Q: The target is a bacterial L-dopachrome isomerase: MPYLHVHTNVVVGNHTDFLTLCSQATAAALSKPESYVMVELSDQQSMLFAGSDMPLAFVELKSLGLTTGQTAALSKQISELLCEQLHIDPARIYIEFAAPERAMFGWKGGTF

The starting antibody Fv, numbered sequentially along each chain, is: VH: QVQLKQSDAELVKPGASVKISCKASGYTIALFSTHWVKQKPEQGLDWIGYILPLLGKIKYNEKFKDKVTLTADKSSSTASMHLNSLTSEDSAVYFCKRGTTGLGYWGQGTTLTVSS VL: DILMTQSHKFMSTSVGDRVSITCKASQDVSYLFAWYQQKPGRSPKVLIYSATSRYTGVPDRFTGSGSGTDFTLTISNVQSEDLTDYFCQQTDKDPLTFGVGTKLELK

Predicted structure:
Amino acid sequence: MPYLHVHTNVVVGNHTDFLTLCSQATAAALSKPESYVMVELSDQQSMLFAGSDMPLAFVELKSLGLTTGQTAALSKQISELLCEQLHIDPARIYIEFAAPERAMFGWKGGTF
Amino acid sequence: QVQLKQSDAELVKPGASVKISCKASGYTIALFSTHWVKQKPEQGLDWIGYILPLLGKIKYNEKFKDKVTLTADKSSSTASMHLNSLTSEDSAVYFCKRGTTGLGYWGQGTTLTVSS
Amino acid sequence: DILMTQSHKFMSTSVGDRVSITCKASQDVSYLFAWYQQKPGRSPKVLIYSATSRYTGVPDRFTGSGSGTDFTLTISNVQSEDLTDYFCQQTDKDPLTFGVGTKLELK
């Protein structure tokens, strides 16, 4: 059950298009059905990195069963998507990965 | 590893049509734009347009709008450029590339020669 | 259309020198700008994107600077393999446009 949250100071011109690309990219990158993917965008945020407000992003990806063996490839894939779509230098993109414990992750009124 | 493999050089007659293909590997072609660039000897580079398959977006440089049609096929992971009504002015090397900048992935180029 | 002007078609230099190649945009393109290197018979290779960001694997002797309308590619300690063609490109507005190129030659 993947959840991707993109925080950026960039203005995203078409939110629906961006969210659609992120949803499909997350599903493909994790080899999971898109029907399990949730995506959130927070654009135009007040953000600073290394004392600069040049384009930047902070990304959270949470997924059940996510392993440390996957994260290098995921980091590359997400960074390339943001570089293509938002013109953000990969050196100004941080990504936090998390694999929640099943009992700590709720869905449909229960836990996994 | 991302690779873009273009179809072989073409020698065609004026008035004909041609299809130049660009097979993508190492990524999902539908999620990224594929751009096309024309290079004539001594004349630099002309941006032709792009296709972003997932969103159904196709953009053409107005200069090529009536000459070029861009398509993509997800199942074969191939983007294609169709050129119609060929003249000697269409003789050039044509490149495909992934994205605008920063991604750095170019095809090897396809030489088109239009000769009678 | 945004015109990208590289003021010198040819520039002469020697191995070990510092050289700067300039490009001017006819309109403000912010940081949405790239430098490419192209060797004869090969596809362009991106050197610098977002005006100042060095692409992966590009030697640190290549430096991009500028924003808005005035951009510079500086090559410090020129190597023999650097004696080839360099193109600028704006990526801000359609149609995306290139400079005509600067050929770097041995003095």

A: Every structure and outcome here is a computed prediction, with no binding measurements behind it.

Q: What do heavy G102->P and light Y31->M do to complex formation?

A: It is predicted to be strongly disfavoured. In the parent sequence, heavy G102 grazes target C83 and light Y31 rests on target M54 and P55. The variant has no reliable placement, so its contacts cannot explain the loss.

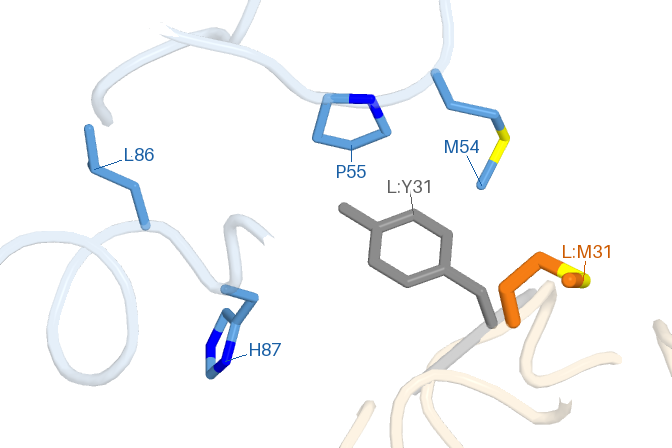
Light Y31->M is overlaid on the parent pose near target M54, P55 and H87, with the old side chain gray, the new one orange and target residues blue. Dashes in these pictures mark polar contacts in a single prediction; some don't hold up in repeat predictions, and the text doesn't count them.

Q: Do heavy L55->R and light Y31->V strengthen the binder's hold?

A: No, predicted binding gets much weaker. Heavy L55 lies against target D17, T20 and L21 in the parent sequence. With both that leucine and the light Y31 ring replaced, no dependable binding arrangement emerges.

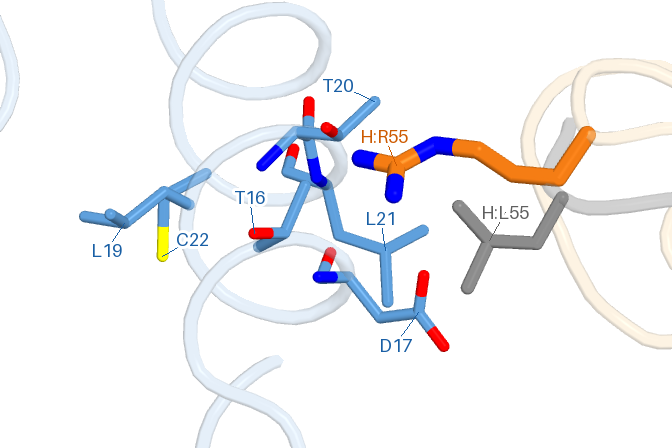
Heavy L55->R is overlaid on the parent pose beside target D17, T20 and L21.

Q: How does heavy L31->F with light L32->K fare against the parent sequence?

A: It is predicted to fare better, and both swaps are kept. Heavy F31 in CDR-H1 still covers target Q24 and A25, and its larger ring reaches A28 along the helix. Light K32, like the leucine, leans on target H87. Heavy T101 now engages target C83, E84 and H87, although heavy S33 loses its backbone hydrogen bond to E84. Neither swap can take sole credit.

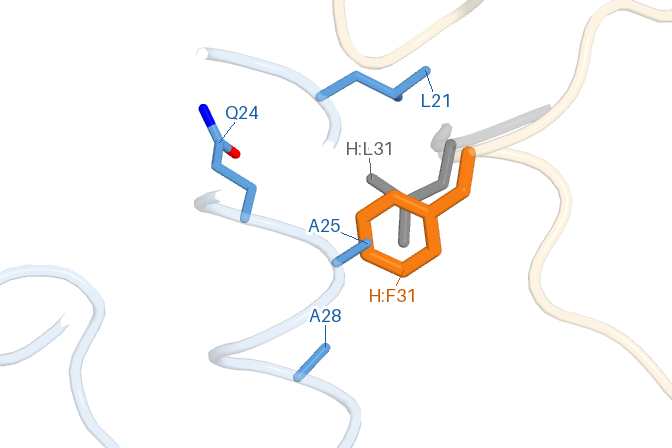
Heavy L31->F is shown with target L21, Q24, A25 and A28.

Q: Quick check on light Y31->L with light Y49->K: gain, loss, or wash?

A: A large predicted loss. Light Y31 contacts target P55 and H87 and hydrogen-bonds to the L86 backbone, whereas leucine only brushes target M54. Light position 49 trades contact with target C83 for a salt bridge to D89, apparently too little compensation.

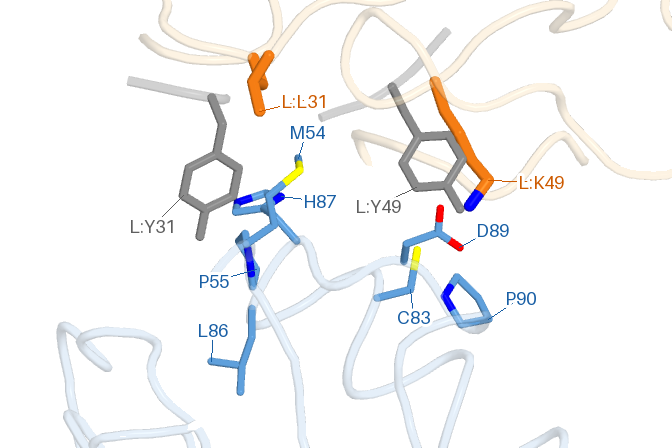
Light Y31->L and Y49->K appear with target M54, P55, C83, H87 and D89.

Q: Should heavy F31->Y and heavy S33->T go into affinity maturation?

A: No, they seem to undermine modelled binding. Heavy Y31 adds a hydrogen bond to the target Q24 backbone, and heavy T33 bonds to target E84, which the serine hardly reaches. But heavy T101 loses its own bond to E84, so the threonines may compete for that carboxylate.

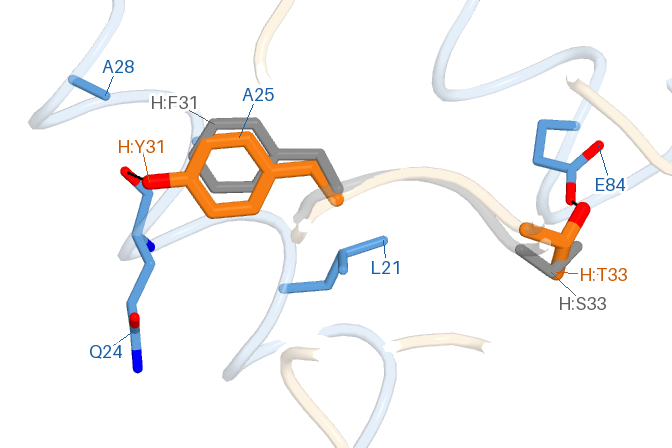
Heavy F31->Y and S33->T appear with target Q24, A25, A28 and E84.

Q: Good or bad for binding: light Y31->A with light K32->Y?

A: Very bad, by prediction. Light Y32 keeps the lysine's contact with target H87, but light A31 gives up the hold on target P55, L86 and H87. A tyrosine next door apparently cannot replace the one removed.

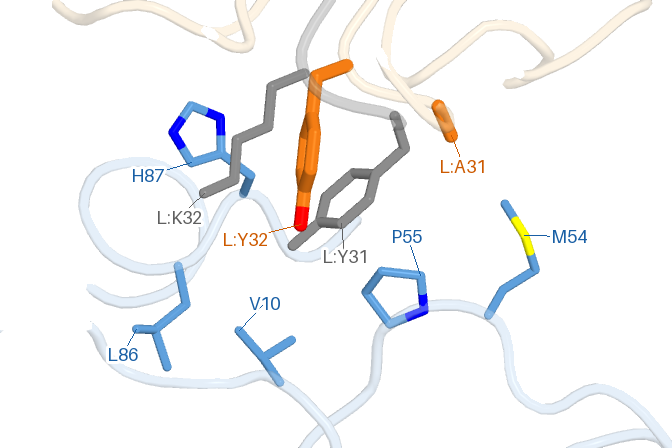
Light Y31->A and K32->Y are drawn with target M54, P55, L86 and H87.

Q: How do heavy F31->R and light S53->T affect complex formation?

A: It is predicted to be strongly disfavoured. Heavy R31 retains target Q24 and A25 but misses A28, and light T53 touches target D89 without the serine's hydrogen bond. Heavy F32 also leaves target E80 and L81, suggesting that the disturbance spreads.

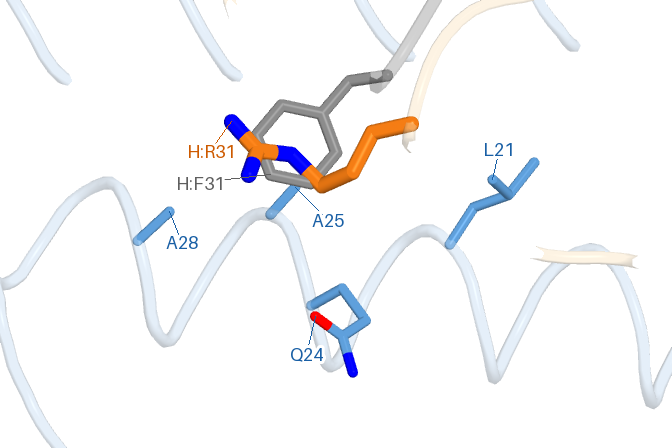
Heavy F31->R is shown beside target L21, Q24, A25 and A28.

Q: Do heavy F32->Y, K57->I and T100->I, plus light Y31->P, tighten the hold?

A: No, computed binding is far weaker, with no credible pose. The parent sequence uses heavy F32 against target E80, L81 and E84, heavy K57 to pair with target D17, and the heavy T100 backbone to bond to target E84. This step alters them all along with light Y31, so blame cannot be assigned.

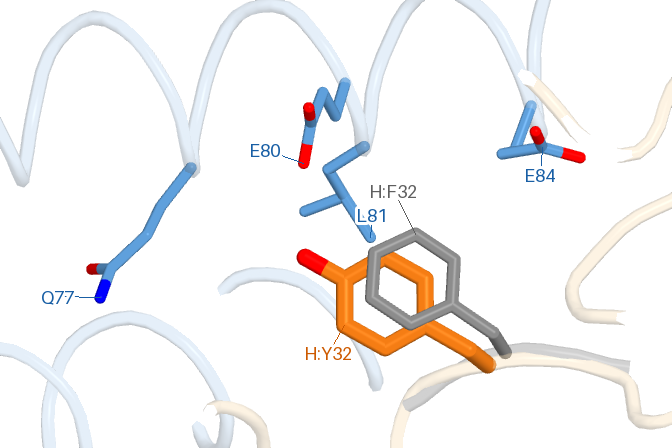
Heavy F32->Y is shown with target Q77, E80, L81 and E84.

Q: How does heavy F31->A with heavy L55->Y compare with the parent sequence?

A: It fares far worse in the prediction and cannot be placed with confidence. Both original side chains lie along the target helix spanning D17 to A28. Shrinking one while enlarging the other plausibly spoils that fit.

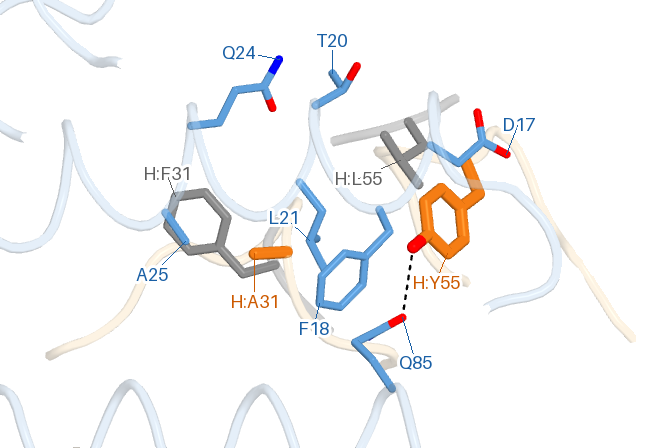
Heavy F31->A and L55->Y appear with target D17, T20, L21, Q24 and A25.

Q: Gain, loss, or wash for heavy F31->V and L103->A with light K32->N and Y49->E?

A: A large computed loss, and the binder shifts. The smaller heavy V31 misses target A28, while heavy A103 surrenders the packing against target E80 and E84. Light N32 adds a hydrogen bond to target H87, and light E49 moves from target C83 to P90. Heavy F32, T100 and T101 all lose interactions with target E84, which may be the greater cost.

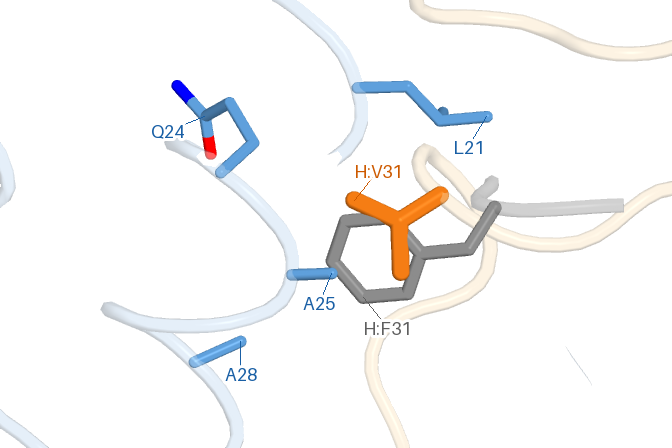
Heavy F31->V is drawn with target L21, Q24, A25 and A28.

Q: Do heavy G99->N and light K32->Q belong in a maturation round?

A: No, they are expected to undermine binding badly. Their own contacts explain little: heavy position 99 still skims target E84, and light position 32 still meets target H87. However, heavy T100 and T101 lose their hydrogen bonds to E84, perhaps because CDR-H3 needs glycine's flexibility.

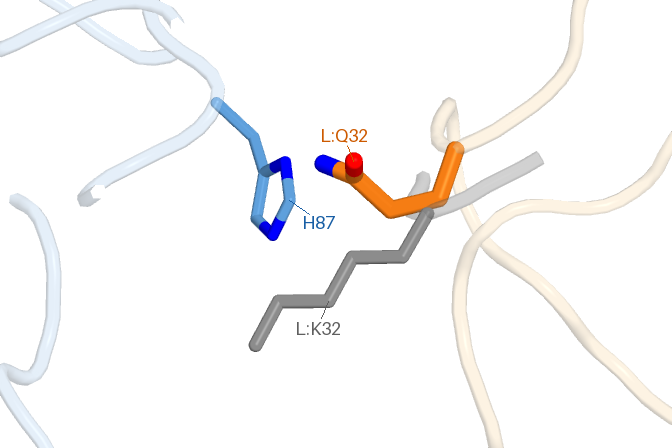
Light K32->Q is shown beside target H87.

Q: Are heavy L54->A and heavy T100->R good or bad for binding?

A: Good, the prediction says, and both join the parent sequence. Heavy A54 in CDR-H2 largely withdraws from target L21 and Q24. Heavy R100 keeps the backbone bond to target E84, and its longer side chain reaches target H87. Light Y31 gains a hydrogen bond to the H87 backbone as light S50 loses one, and light Y49 bonds to target D89. The benefit may lie in this resettling.

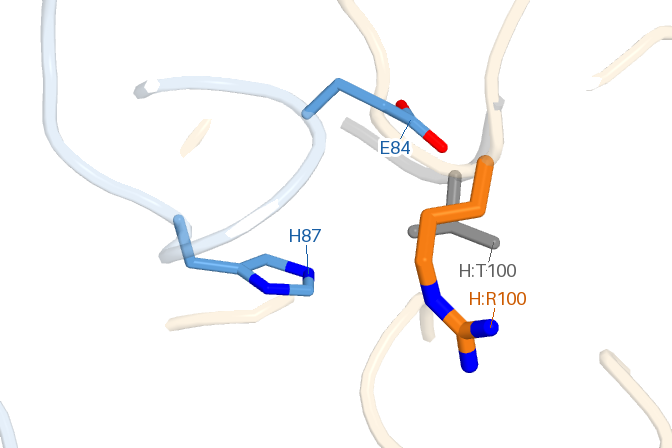
Heavy T100->R is shown with target E84 and H87.

Q: What happens to complex formation with heavy H35->F, L55->R, L103->R and Y105->L?

A: It is predicted to be strongly disfavoured. Heavy R55 keeps the leucine's contacts and adds a salt bridge to target D17, while heavy position 35 stays off the target. Heavy L105 loses the tyrosine's hydrogen bond to target E80, and heavy R103 puts a charge where leucine meets target C83 and P90. Burying that charge could be costly, but the contacts leave the cause open.

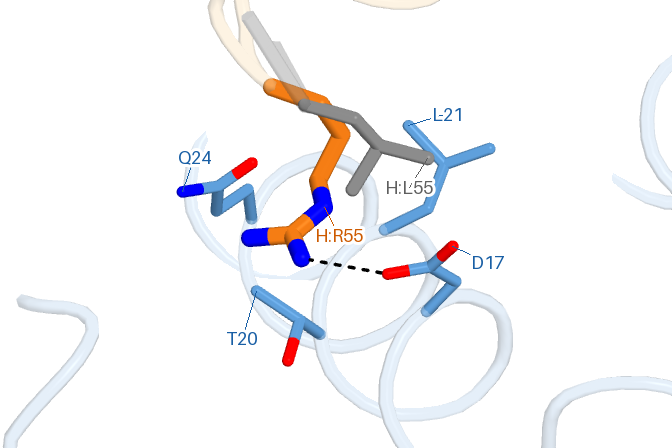
Heavy L55->R appears with target D17, T20, L21 and Q24.

Q: Does heavy H35->Y with light Y31->R strengthen binding?

A: No, modelled binding weakens. Heavy Y35 only just reaches target E84. Light R31 keeps target M54 but loses P55 and H87, including the backbone hydrogen bond, suggesting that a flexible charged chain is a poor substitute for the ring.

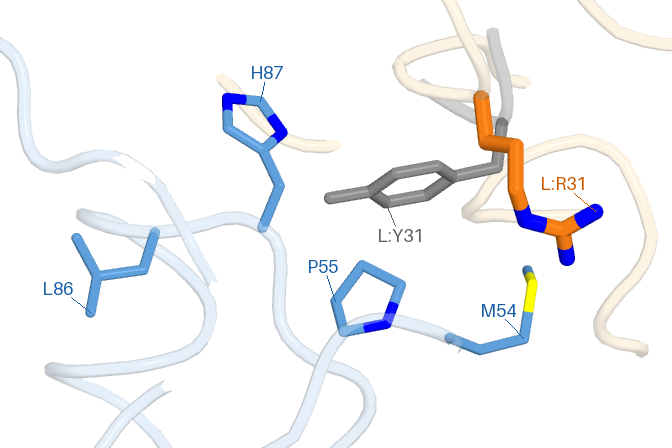
Light Y31->R is drawn with target M54, P55, L86 and H87.

Q: How does a step combining heavy F31->L and Y105->I with light Y49->F and P95->E fare?

A: It is predicted to fare better and becomes the parent sequence. Light F49, in the framework, drops the hydrogen bond to target D89 but lies against both D89 and P90, and proline is a natural partner for an aromatic ring. Heavy L31 gives up target L21 and A28, heavy I105 loses the bond to target E80, and light position 95 has no lasting contact either way. These contacts do not readily explain the gain.

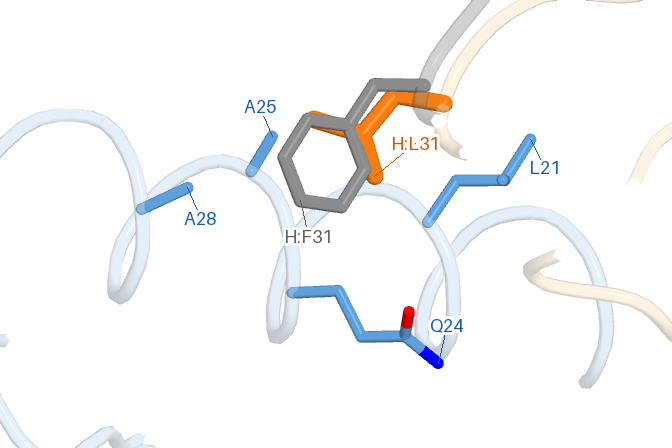
Heavy F31->L is shown with target L21, Q24, A25 and A28.

Q: Heavy K57->R with light T91->M: gain, loss, or wash?

A: A predicted wash, so the parent sequence stays. Arginine preserves the lysine's salt bridge to target D17. Light M91 replaces hydrogen bonding to target H87 with packing, and heavy S33 gains a bond to target E84, so the changes may offset one another.

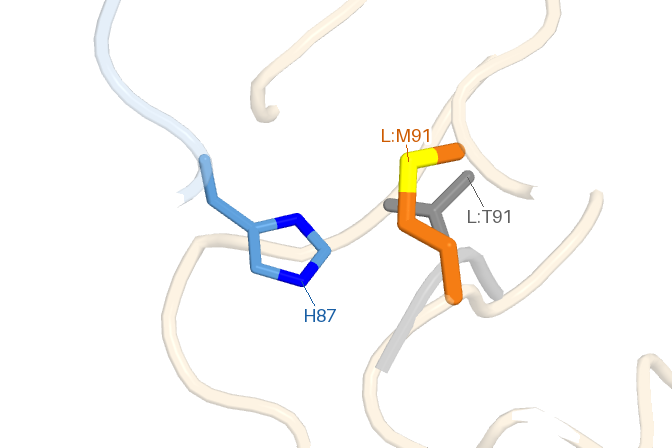
Light T91->M is shown beside target H87.

Q: Should light Y31->K and light F49->Y go into affinity maturation?

A: No, they seem to reduce predicted binding. Light K31 loses target P55 and H87 and scarcely reaches M54. Light Y49 leaves target P90 and only grazes D89. Since earlier parent sequences accommodate that tyrosine, the lysine is the likelier cause, though neither swap is isolated.

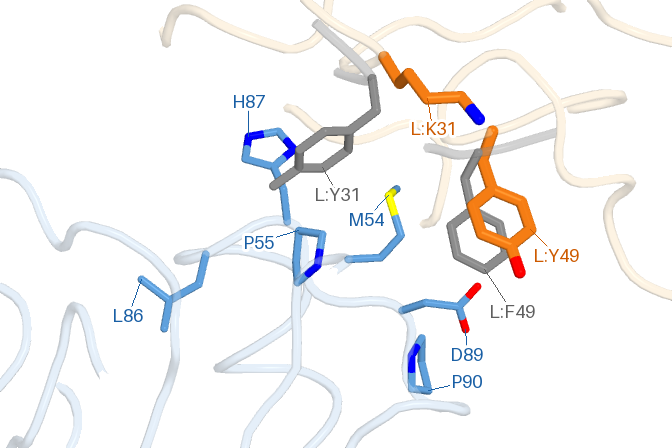
Light Y31->K and F49->Y appear with target M54, P55, H87, D89 and P90.

Q: Which design comes out best overall?

A: The one carrying heavy L54->A, T100->R and Y105->I with light L32->K, Y49->F and P95->E, with heavy position 31 back at leucine. It has a confidently modelled interface and is predicted to be far better than the start: VH: QVQLKQSDAELVKPGASVKISCKASGYTIALFSTHWVKQKPEQGLDWIGYILPALGKIKYNEKFKDKVTLTADKSSSTASMHLNSLTSEDSAVYFCKRGRTGLGIWGQGTTLTVSS VL: DILMTQSHKFMSTSVGDRVSITCKASQDVSYKFAWYQQKPGRSPKVLIFSATSRYTGVPDRFTGSGSGTDFTLTISNVQSEDLTDYFCQQTDKDELTFGVGTKLELK

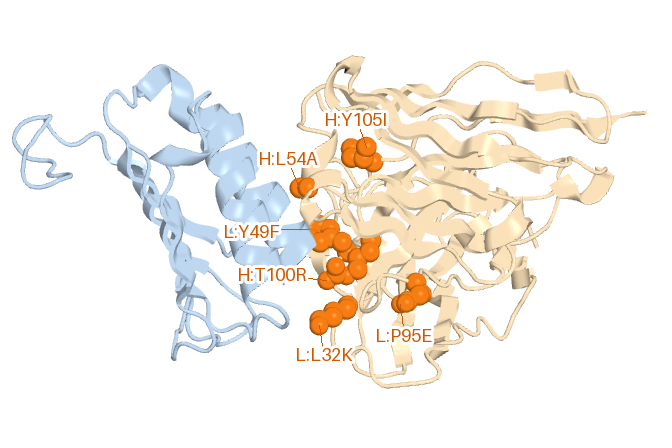
The whole final complex shows the target in pale blue and the binder in pale orange, with side chains that differ from the start as orange spheres.

Q: What does this target want from a binder?

A: The predictions favour a hold centred on target E84 and H87. The heavy R100 backbone and the small, polar heavy T101 hydrogen-bond to E84, while light Y31, K32 and T91 gather around H87. Tyrosine looks especially valuable at light position 31: every variant replacing it does worse, though always alongside other swaps.

Around that centre, they favour nonpolar side chains on the helices: heavy L31 or F31 on target Q24 and A25, heavy L55 on target T20 and L21, heavy F32 on target E80, L81 and E84, and heavy L103 on target C83. Positive charges at heavy positions 57 and 98 pair with target D17 and E80, respectively. The light F49 ring covers target D89 and P90, with light S53 supplying a hydrogen bond to D89. Heavy position 54 can be small, and heavy position 105 need not touch the target.

They argue against combinations that remove the light Y31 ring or pull CDR-H3 off target E84, even when a new salt bridge or hydrogen bond appears elsewhere.